Mutating a minibinder against an acyl-CoA thioesterase

The target is an acyl-CoA thioesterase from an unclassified Candidatus Frackibacter.

Target sequence: MINKELEEFILEDNMNTPYYDLLNIETVDLEEGLAKAKFVVKSELTNPYKSLHGGAIASLADMVMGVAIRTTNRKAVTVNFNIDYLAAGELLDTIIAEGEVIKNGKNLIFTEAQLYKERTKKIIARAKGTFMAQGPLLTD

Starting binder sequence: QPMSEYEMLLEIARLLIEAKKGNPSVLPRIRALLDAASPELRERMLDALRDNPADGFEEIIAAFEDQ

In silico complex, binder last:
Amino acid sequence: MINKELEEFILEDNMNTPYYDLLNIETVDLEEGLAKAKFVVKSELTNPYKSLHGGAIASLADMVMGVAIRTTNRKAVTVNFNIDYLAAGELLDTIIAEGEVIKNGKNLIFTEAQLYKERTKKIIARAKGTFMAQGPLLTD
Amino acid sequence: QPMSEYEMLLEIARLLIEAKKGNPSVLPRIRALLDAASPELRERMLDALRDNPADGFEEIIAAFEDQ
Repeated sequence: MINKELEEFILEDNMNTPYYDLLNIETVDLEEGLAKAKFVVKSELTNPYKSLHGGAIASLADMVMGVAIRTTNRKAVTVNFNIDYLAAGELLDTIIAEGEVIKNGKNLIFTEAQLYKERTKKIIARAKGTFMAQGPLLTD
Repeated sequence: QPMSEYEMLLEIARLLIEAKKGNPSVLPRIRALLDAASPELRERMLDALRDNPADGFEEIIAAFEDQ
């Protein structure tokens, strides 16, 4: 269960982040240590083969892992990011990403993300991230 | 000249995102694309609308489903 004030802050902050707007990322759900977001594969997110660009997939994965950390009232910066691309996404697909804090350590925070097509539940990528803690997100 | 299926996919993705931002002026164009699409492409478009709700989408979806 996430604190209401923290949830509202994260939702508003996500809506006002230009990069997330650029990628049409929508935050779907927030729980303590968990984040769910999505985007629709539009033209700007495609690679030269007209499939979903790996960079866009990585961006959504990084977003949900970072936001999952923020739901624990922490801010952090990425130290390491690894992603395995398992299947292609296609134009007009809706891609769901789910991020989870696996270990919320004092200095290092370990996360995972899974990305899949909403309609079919086909997994398109899995990611792992290590973040360095930078203090609390909200101080009051 | 009729739009290719690829061009229709590009257009519907753009319009869907615009509609989610609260722009109802795109709804007639969305309906026109659904009307012009093949049955298979239309179902993909309808699925995208179902997955990405916005004001006016329910009426559009209902118009293409048997009641």

All structures and effects on binding described here are computed rather than measured.

1. Q: The starting binder is our first template. What does Y6W do in its first helix? A: The mutant is predicted to bind more weakly, so the template stays. Tryptophan brings a larger ring system and drops the hydroxyl, but neither design can be placed reliably on the target, so contacts offer no explanation.

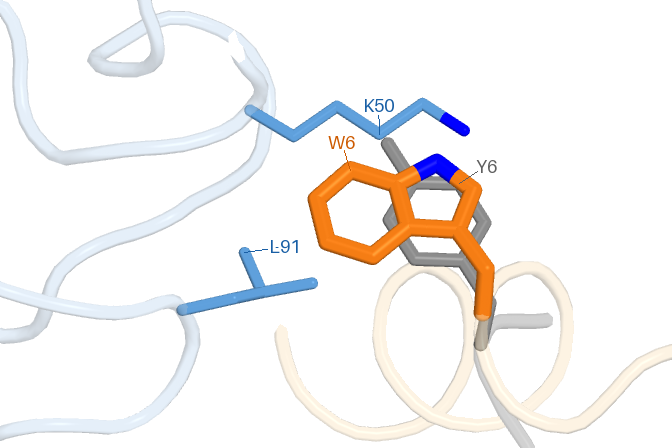
Y6W beside target K50 and L91, with the old side chain in gray, the new one in orange and target residues in blue. In every panel, a dashed line is a polar contact in that particular model; some don't hold up in repeat predictions, and the text doesn't count them.

2. Q: What about Y6F+A13V+M45Q, spread over helices 1 and 3? A: The predicted effect is negative, and the set is dropped. It removes a hydroxyl, enlarges an alanine and makes a hydrophobic position polar. With the binding mode still uncertain, we cannot single out any one mutation.

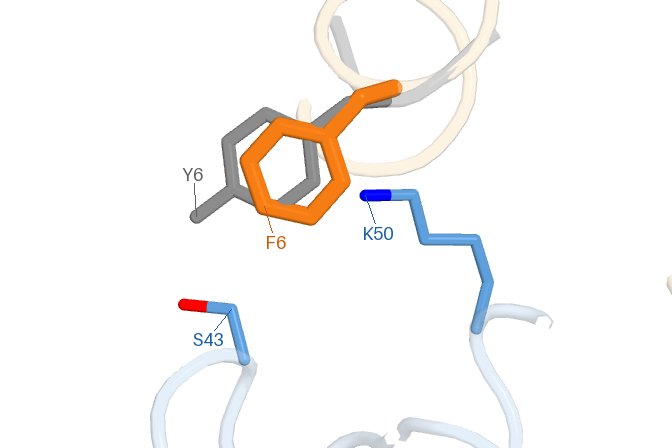
Y6F with target S43 and K50, the old binder overlaid on the new pose.

3. Q: How does I17S fare in helix 1? A: It is predicted to be deleterious, and I17 stays. Serine offers less hydrophobic surface and suits a helix less well, but without a dependable model of either complex the cause remains open.

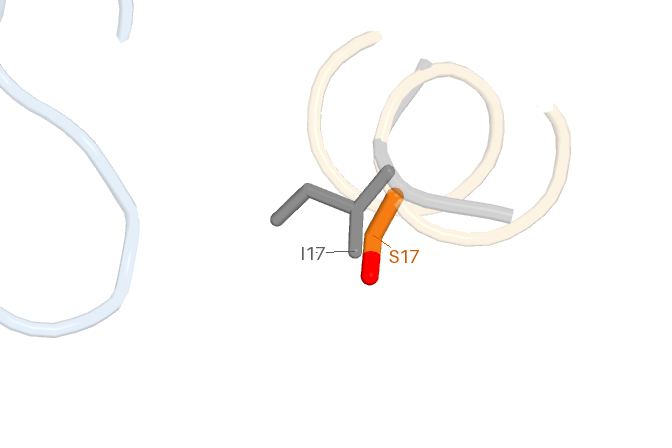
I17S, the old binder overlaid on the new pose, with no target residue near enough to draw.

4. Q: D51E lengthens an acidic side chain in helix 3 by one methylene. What follows? A: The modelled interaction gets stronger, and this mutant becomes the template. The binder now has a well-defined position on the target. Its E51 makes a backbone hydrogen bond with target K38, hydrogen-bonds to T94 and the backbone of R119, and lies against T94, E118 and R119. The extra reach plausibly allows this network, outweighing the nearby negative charge of target E118.

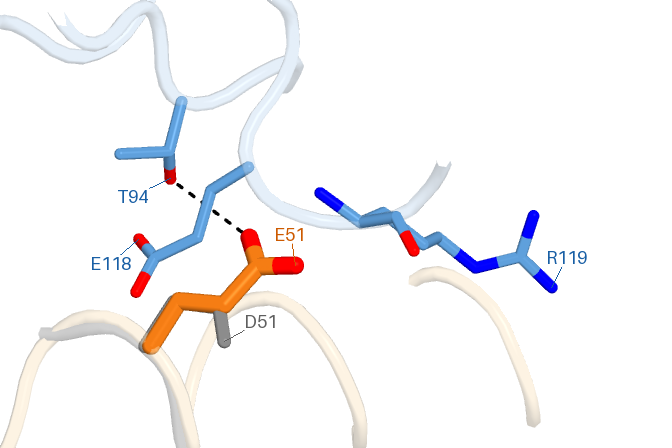
D51E with target T94, E118 and R119.

5. Q: With E51 in place, what does A13I do? A: The mutant is predicted to bind far more weakly and is discarded. Binder A13 just grazes target V41, K42 and L92, whereas with isoleucine the complex is no longer well defined. A bulky, branched side chain probably keeps helix 1 from settling close to this surface.

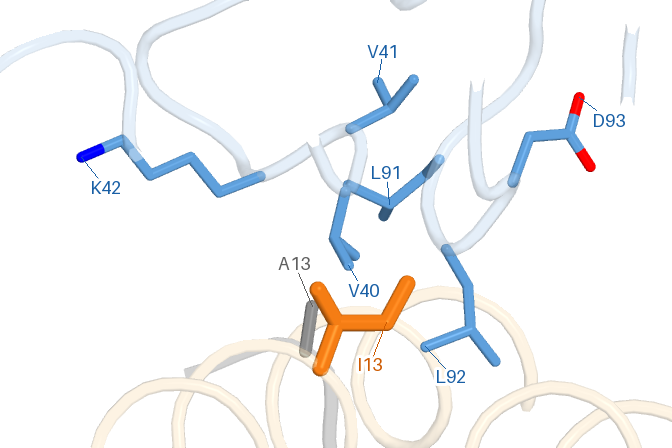
A13I overlaid on the template's pose, among target V40, V41, K42, L91, L92 and D93.

6. Q: What happens with K20Y, further along helix 1? A: The predicted effect is strongly negative, so K20 is kept. This lysine forms a salt bridge with target E26, although it also sits near the positive target K38. Tyrosine removes both the attraction and the repulsion, and the binder's placement becomes uncertain, which suggests that the salt bridge matters more.

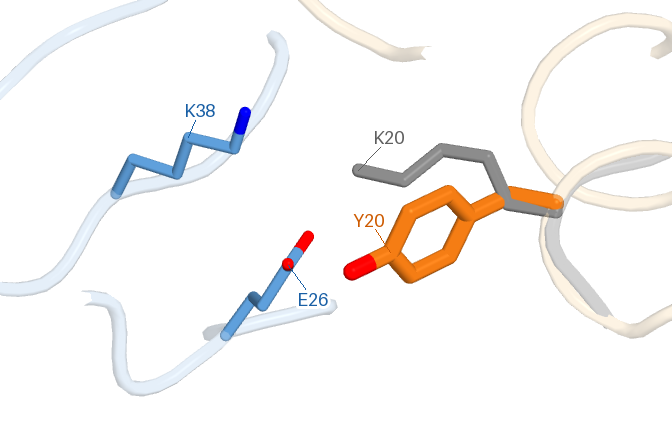
K20Y overlaid on the template's pose, with target E26 and K38.

7. Q: How does the binder respond to a positive charge from I17K? A: The modelled interaction gets much weaker, and the template is unchanged. Binder I17 rests against target N24 and K42, while the mutant has no reliable binding mode. Lysine likely gives up compact nonpolar packing and brings a like charge up to target K42.

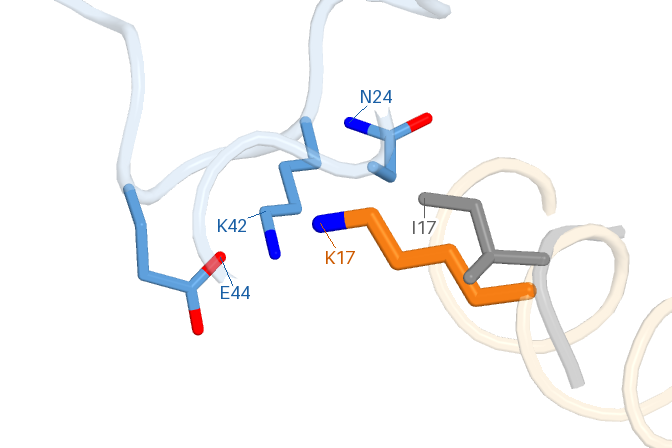
I17K overlaid on the template's pose, with target N24, K42 and E44.

8. Q: M45I exchanges one hydrophobic residue for another in helix 3. What is the effect? A: It is predicted to be highly deleterious, and M45 stays. The methionine only brushes target L92, so that contact hardly explains why the mutant loses its defined placement. A rigid, beta-branched side chain may disturb the packing of the binder's own helices.

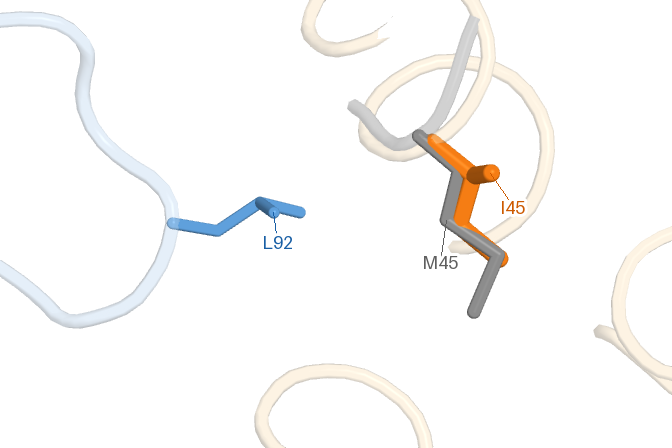
M45I overlaid on the template's pose, beside target L92.

9. Q: And I12K, back in helix 1? A: This mutant is predicted to bind much more weakly and is set aside. Binder I12 makes a hydrophobic contact with target L92, and no trustworthy complex emerges with lysine. A charged group is presumably a poor partner for the leucine, since burying it means shedding water.

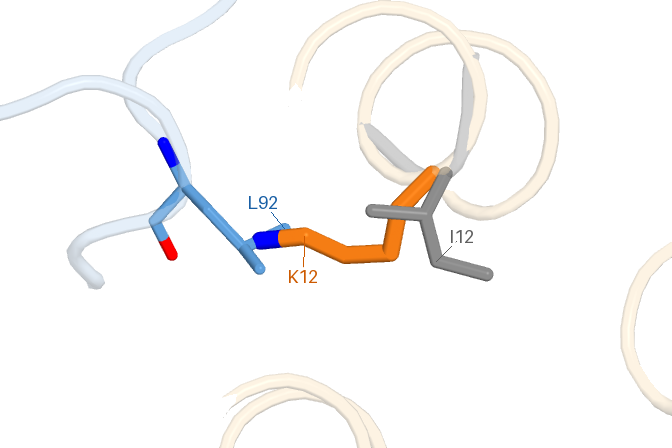
I12K overlaid on the template's pose, beside target L92.

10. Q: What does an aromatic ring do in I17F? A: The predicted effect is large and negative, so isoleucine remains. Its contacts with target N24 and K42 give way to an uncertain arrangement. Serine, lysine and phenylalanine have each fared worse here, suggesting that the site favors isoleucine's size and shape as well as its nonpolar character.

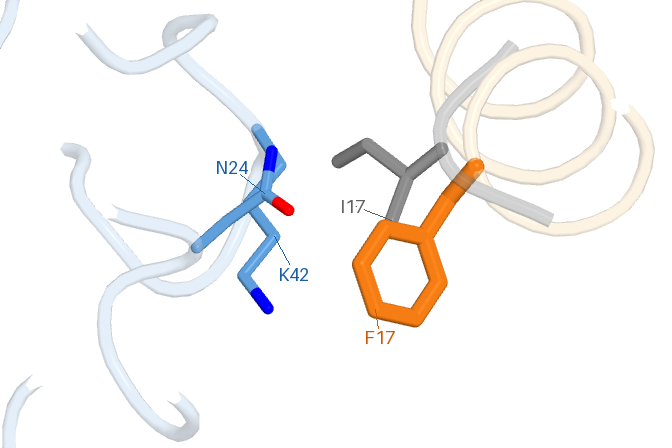
I17F with target N24 and K42.

11. Q: What should we expect from L10Y in helix 1? A: The modelled interaction gets weaker, and the mutation is not kept. Binder L10 lies against target S43 and L91, but the tyrosine mutant cannot be positioned with confidence. The ring may be too large for the space beside those residues.

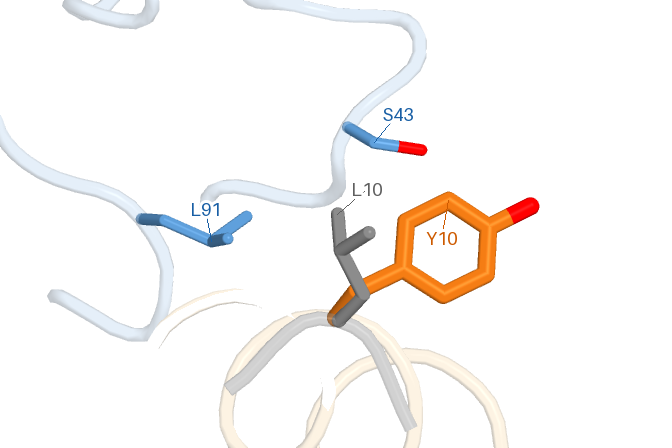
L10Y with target S43 and L91.

12. Q: How does the combination L16M+E43R+D47L fare? A: It is predicted to be strongly deleterious, and the template stands. There, binder L16 lightly touches target V40, binder E43 has no consistent partner, and binder D47 rests against target R119. The mutant's binding mode is unresolved. Removing two acids and adding an arginine could make helix 3 less welcoming to target R119, though the three effects cannot be separated.

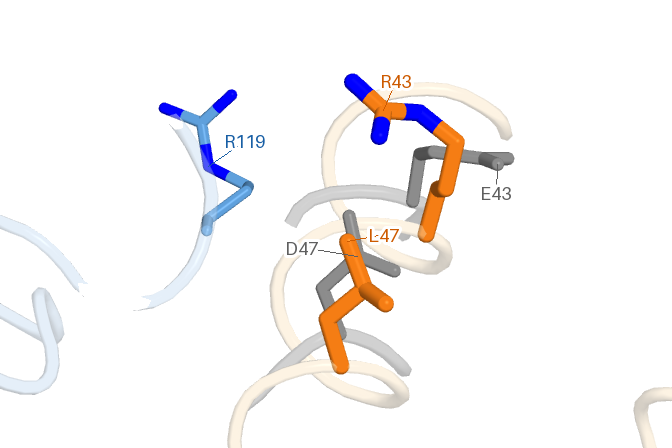
E43R+D47L with target R119.

13. Q: What if a flexible, unbranched chain comes in through L10M? A: The mutant is predicted to bind far more weakly and is dropped. Leucine's contacts with target S43 and L91 have no dependable counterpart in the new model. Methionine, like tyrosine, reaches further than leucine, so crowding is again a possible cause.

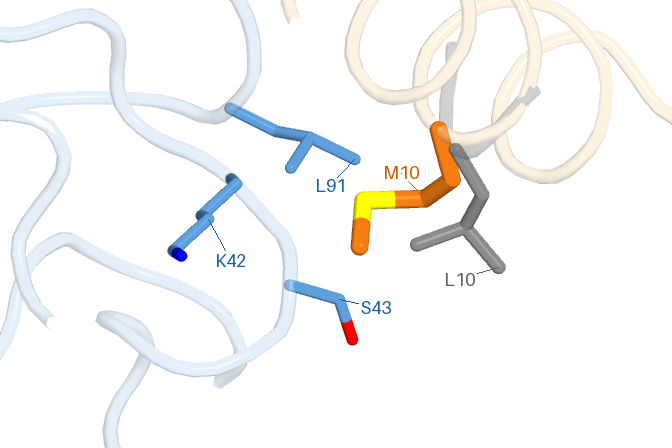
L10M overlaid on the template's pose, with target K42, S43 and L91.

14. Q: What if a short, polar chain comes in through L10S? A: The mutant is predicted to bind far more tightly and becomes the template, carrying L10S+D51E. In place of leucine's packing against target S43 and L91, serine hydrogen-bonds to S43. Binder A13 also now sits firmly against target K42. A small side chain seems to let helix 1 settle closer, which fits the results with the longer tyrosine and methionine.

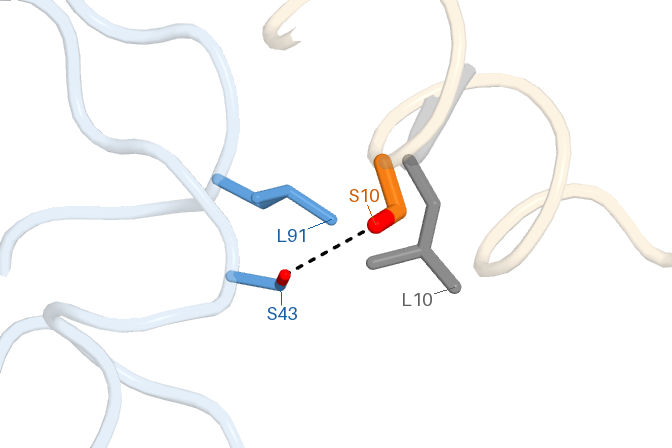
L10S with target S43 and L91.

15. Q: What does L9K+R14E+L16I do to this template? A: The set is predicted to be beneficial, and all three mutations are carried forward. Binder K9 keeps leucine's contacts with target L91 and L92, presumably through its aliphatic stem. Binder R14 has no regular partner, whereas E14 lies against the oppositely charged target K42, albeit near the acidic E44. At position 16, a glancing contact shifts from target V40 to L92. Elsewhere, binder R44 trades a hydrogen bond to the backbone of target L91 for a salt bridge with target D93. Better charge pairing may contribute, but no single mutation can take the credit.

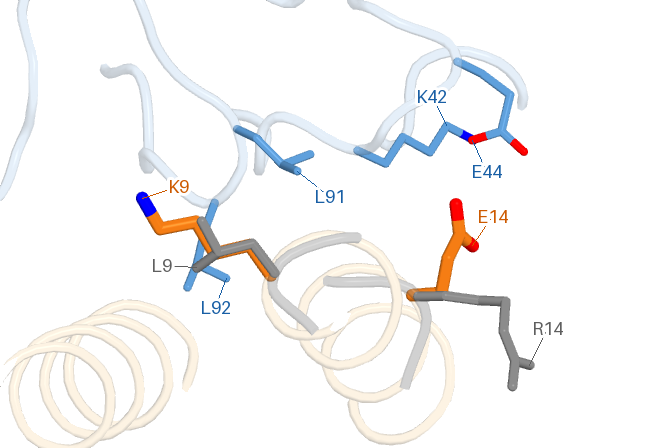
L9K+R14E with target K42, E44, L91 and L92.

16. Q: Returning to position 13, how does A13M fare? A: The modelled interaction gets much weaker, so alanine stays. Methionine reaches target V40 and L92 instead of alanine's partner K42, while binder I12 and A48 both lose their contacts with L92. It appears to displace its own neighbors, and as with isoleucine, excess bulk is the likely problem.

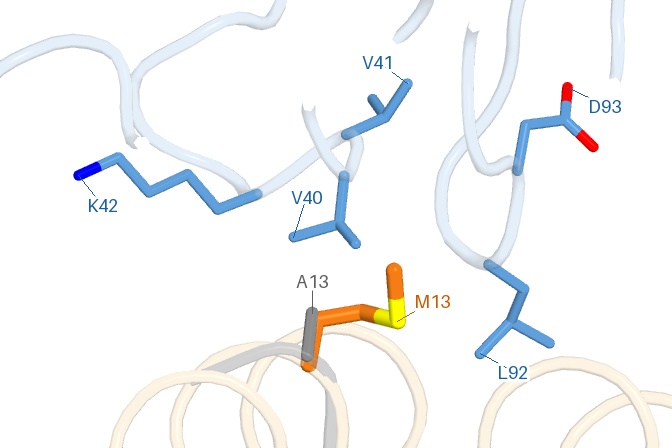
A13M among target V40, V41, K42, L92 and D93.

17. Q: What does A48T do in helix 3? A: It is predicted to be about neutral, and the template keeps A48. Threonine preserves alanine's contact with target L92, adds one with V40 and hydrogen-bonds to the L92 backbone. These additions bring no clear gain, perhaps because burying a hydroxyl and placing a beta-branched residue in a helix both carry costs.

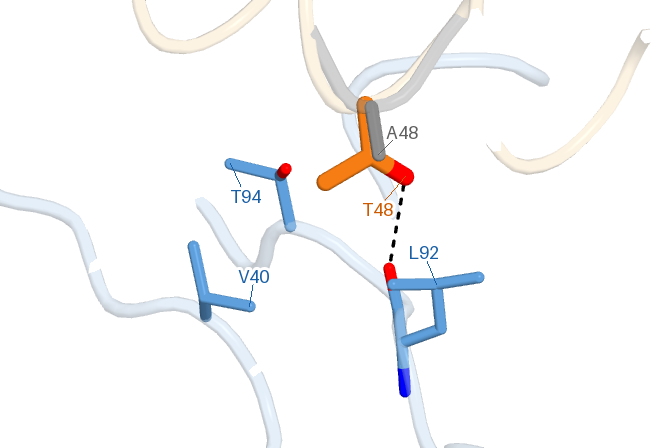
A48T with target V40, L92 and T94.

The best design overall carries L9K+L10S+R14E+L16I+D51E. It has a confidently modelled interface and is predicted to bind far more tightly than the starting binder.

Final binder sequence: QPMSEYEMKSEIAELIIEAKKGNPSVLPRIRALLDAASPELRERMLDALRENPADGFEEIIAAFEDQ

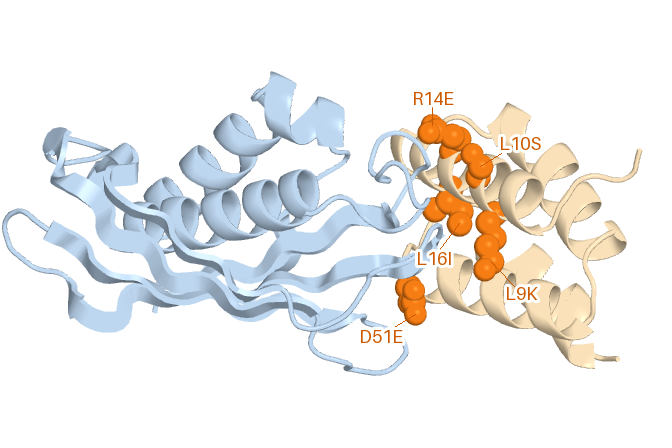
The final complex, with the target in pale blue, the binder in pale orange and side chains that differ from the start as orange spheres.

The predictions favor a binder that fits two helices closely around target L91 and L92. Binder Y6 meets target K50 and L91, K9 spans both leucines, and the nonpolar I12 and A48 cover L92. Along helix 1, they favor a small hydrogen-bonding residue at position 10 for target S43, alanine at 13 against K42, isoleucine at 17 against N24, V40 and K42, and lysine at 20 to pair with E26. Binder K9, E14 and I16 are supported only as a group.

On helix 3, the models favor glutamate over aspartate at position 51, where it reaches target T94 and the R119 backbone. Around it, binder R44 pairs with target D93, binder D47 rests on target R119, and N52 in the following binder loop hydrogen-bonds to target T94. Methionine is preferred to isoleucine at 45 despite its slight contact.

The changes to avoid, on these predictions, are bulk at binder positions 10 and 13, lysine at 12 or 17, an aromatic ring at 17, and loss of the positive charge at 20. This target appears to reward a close fit and well-placed polar partners more than larger side chains.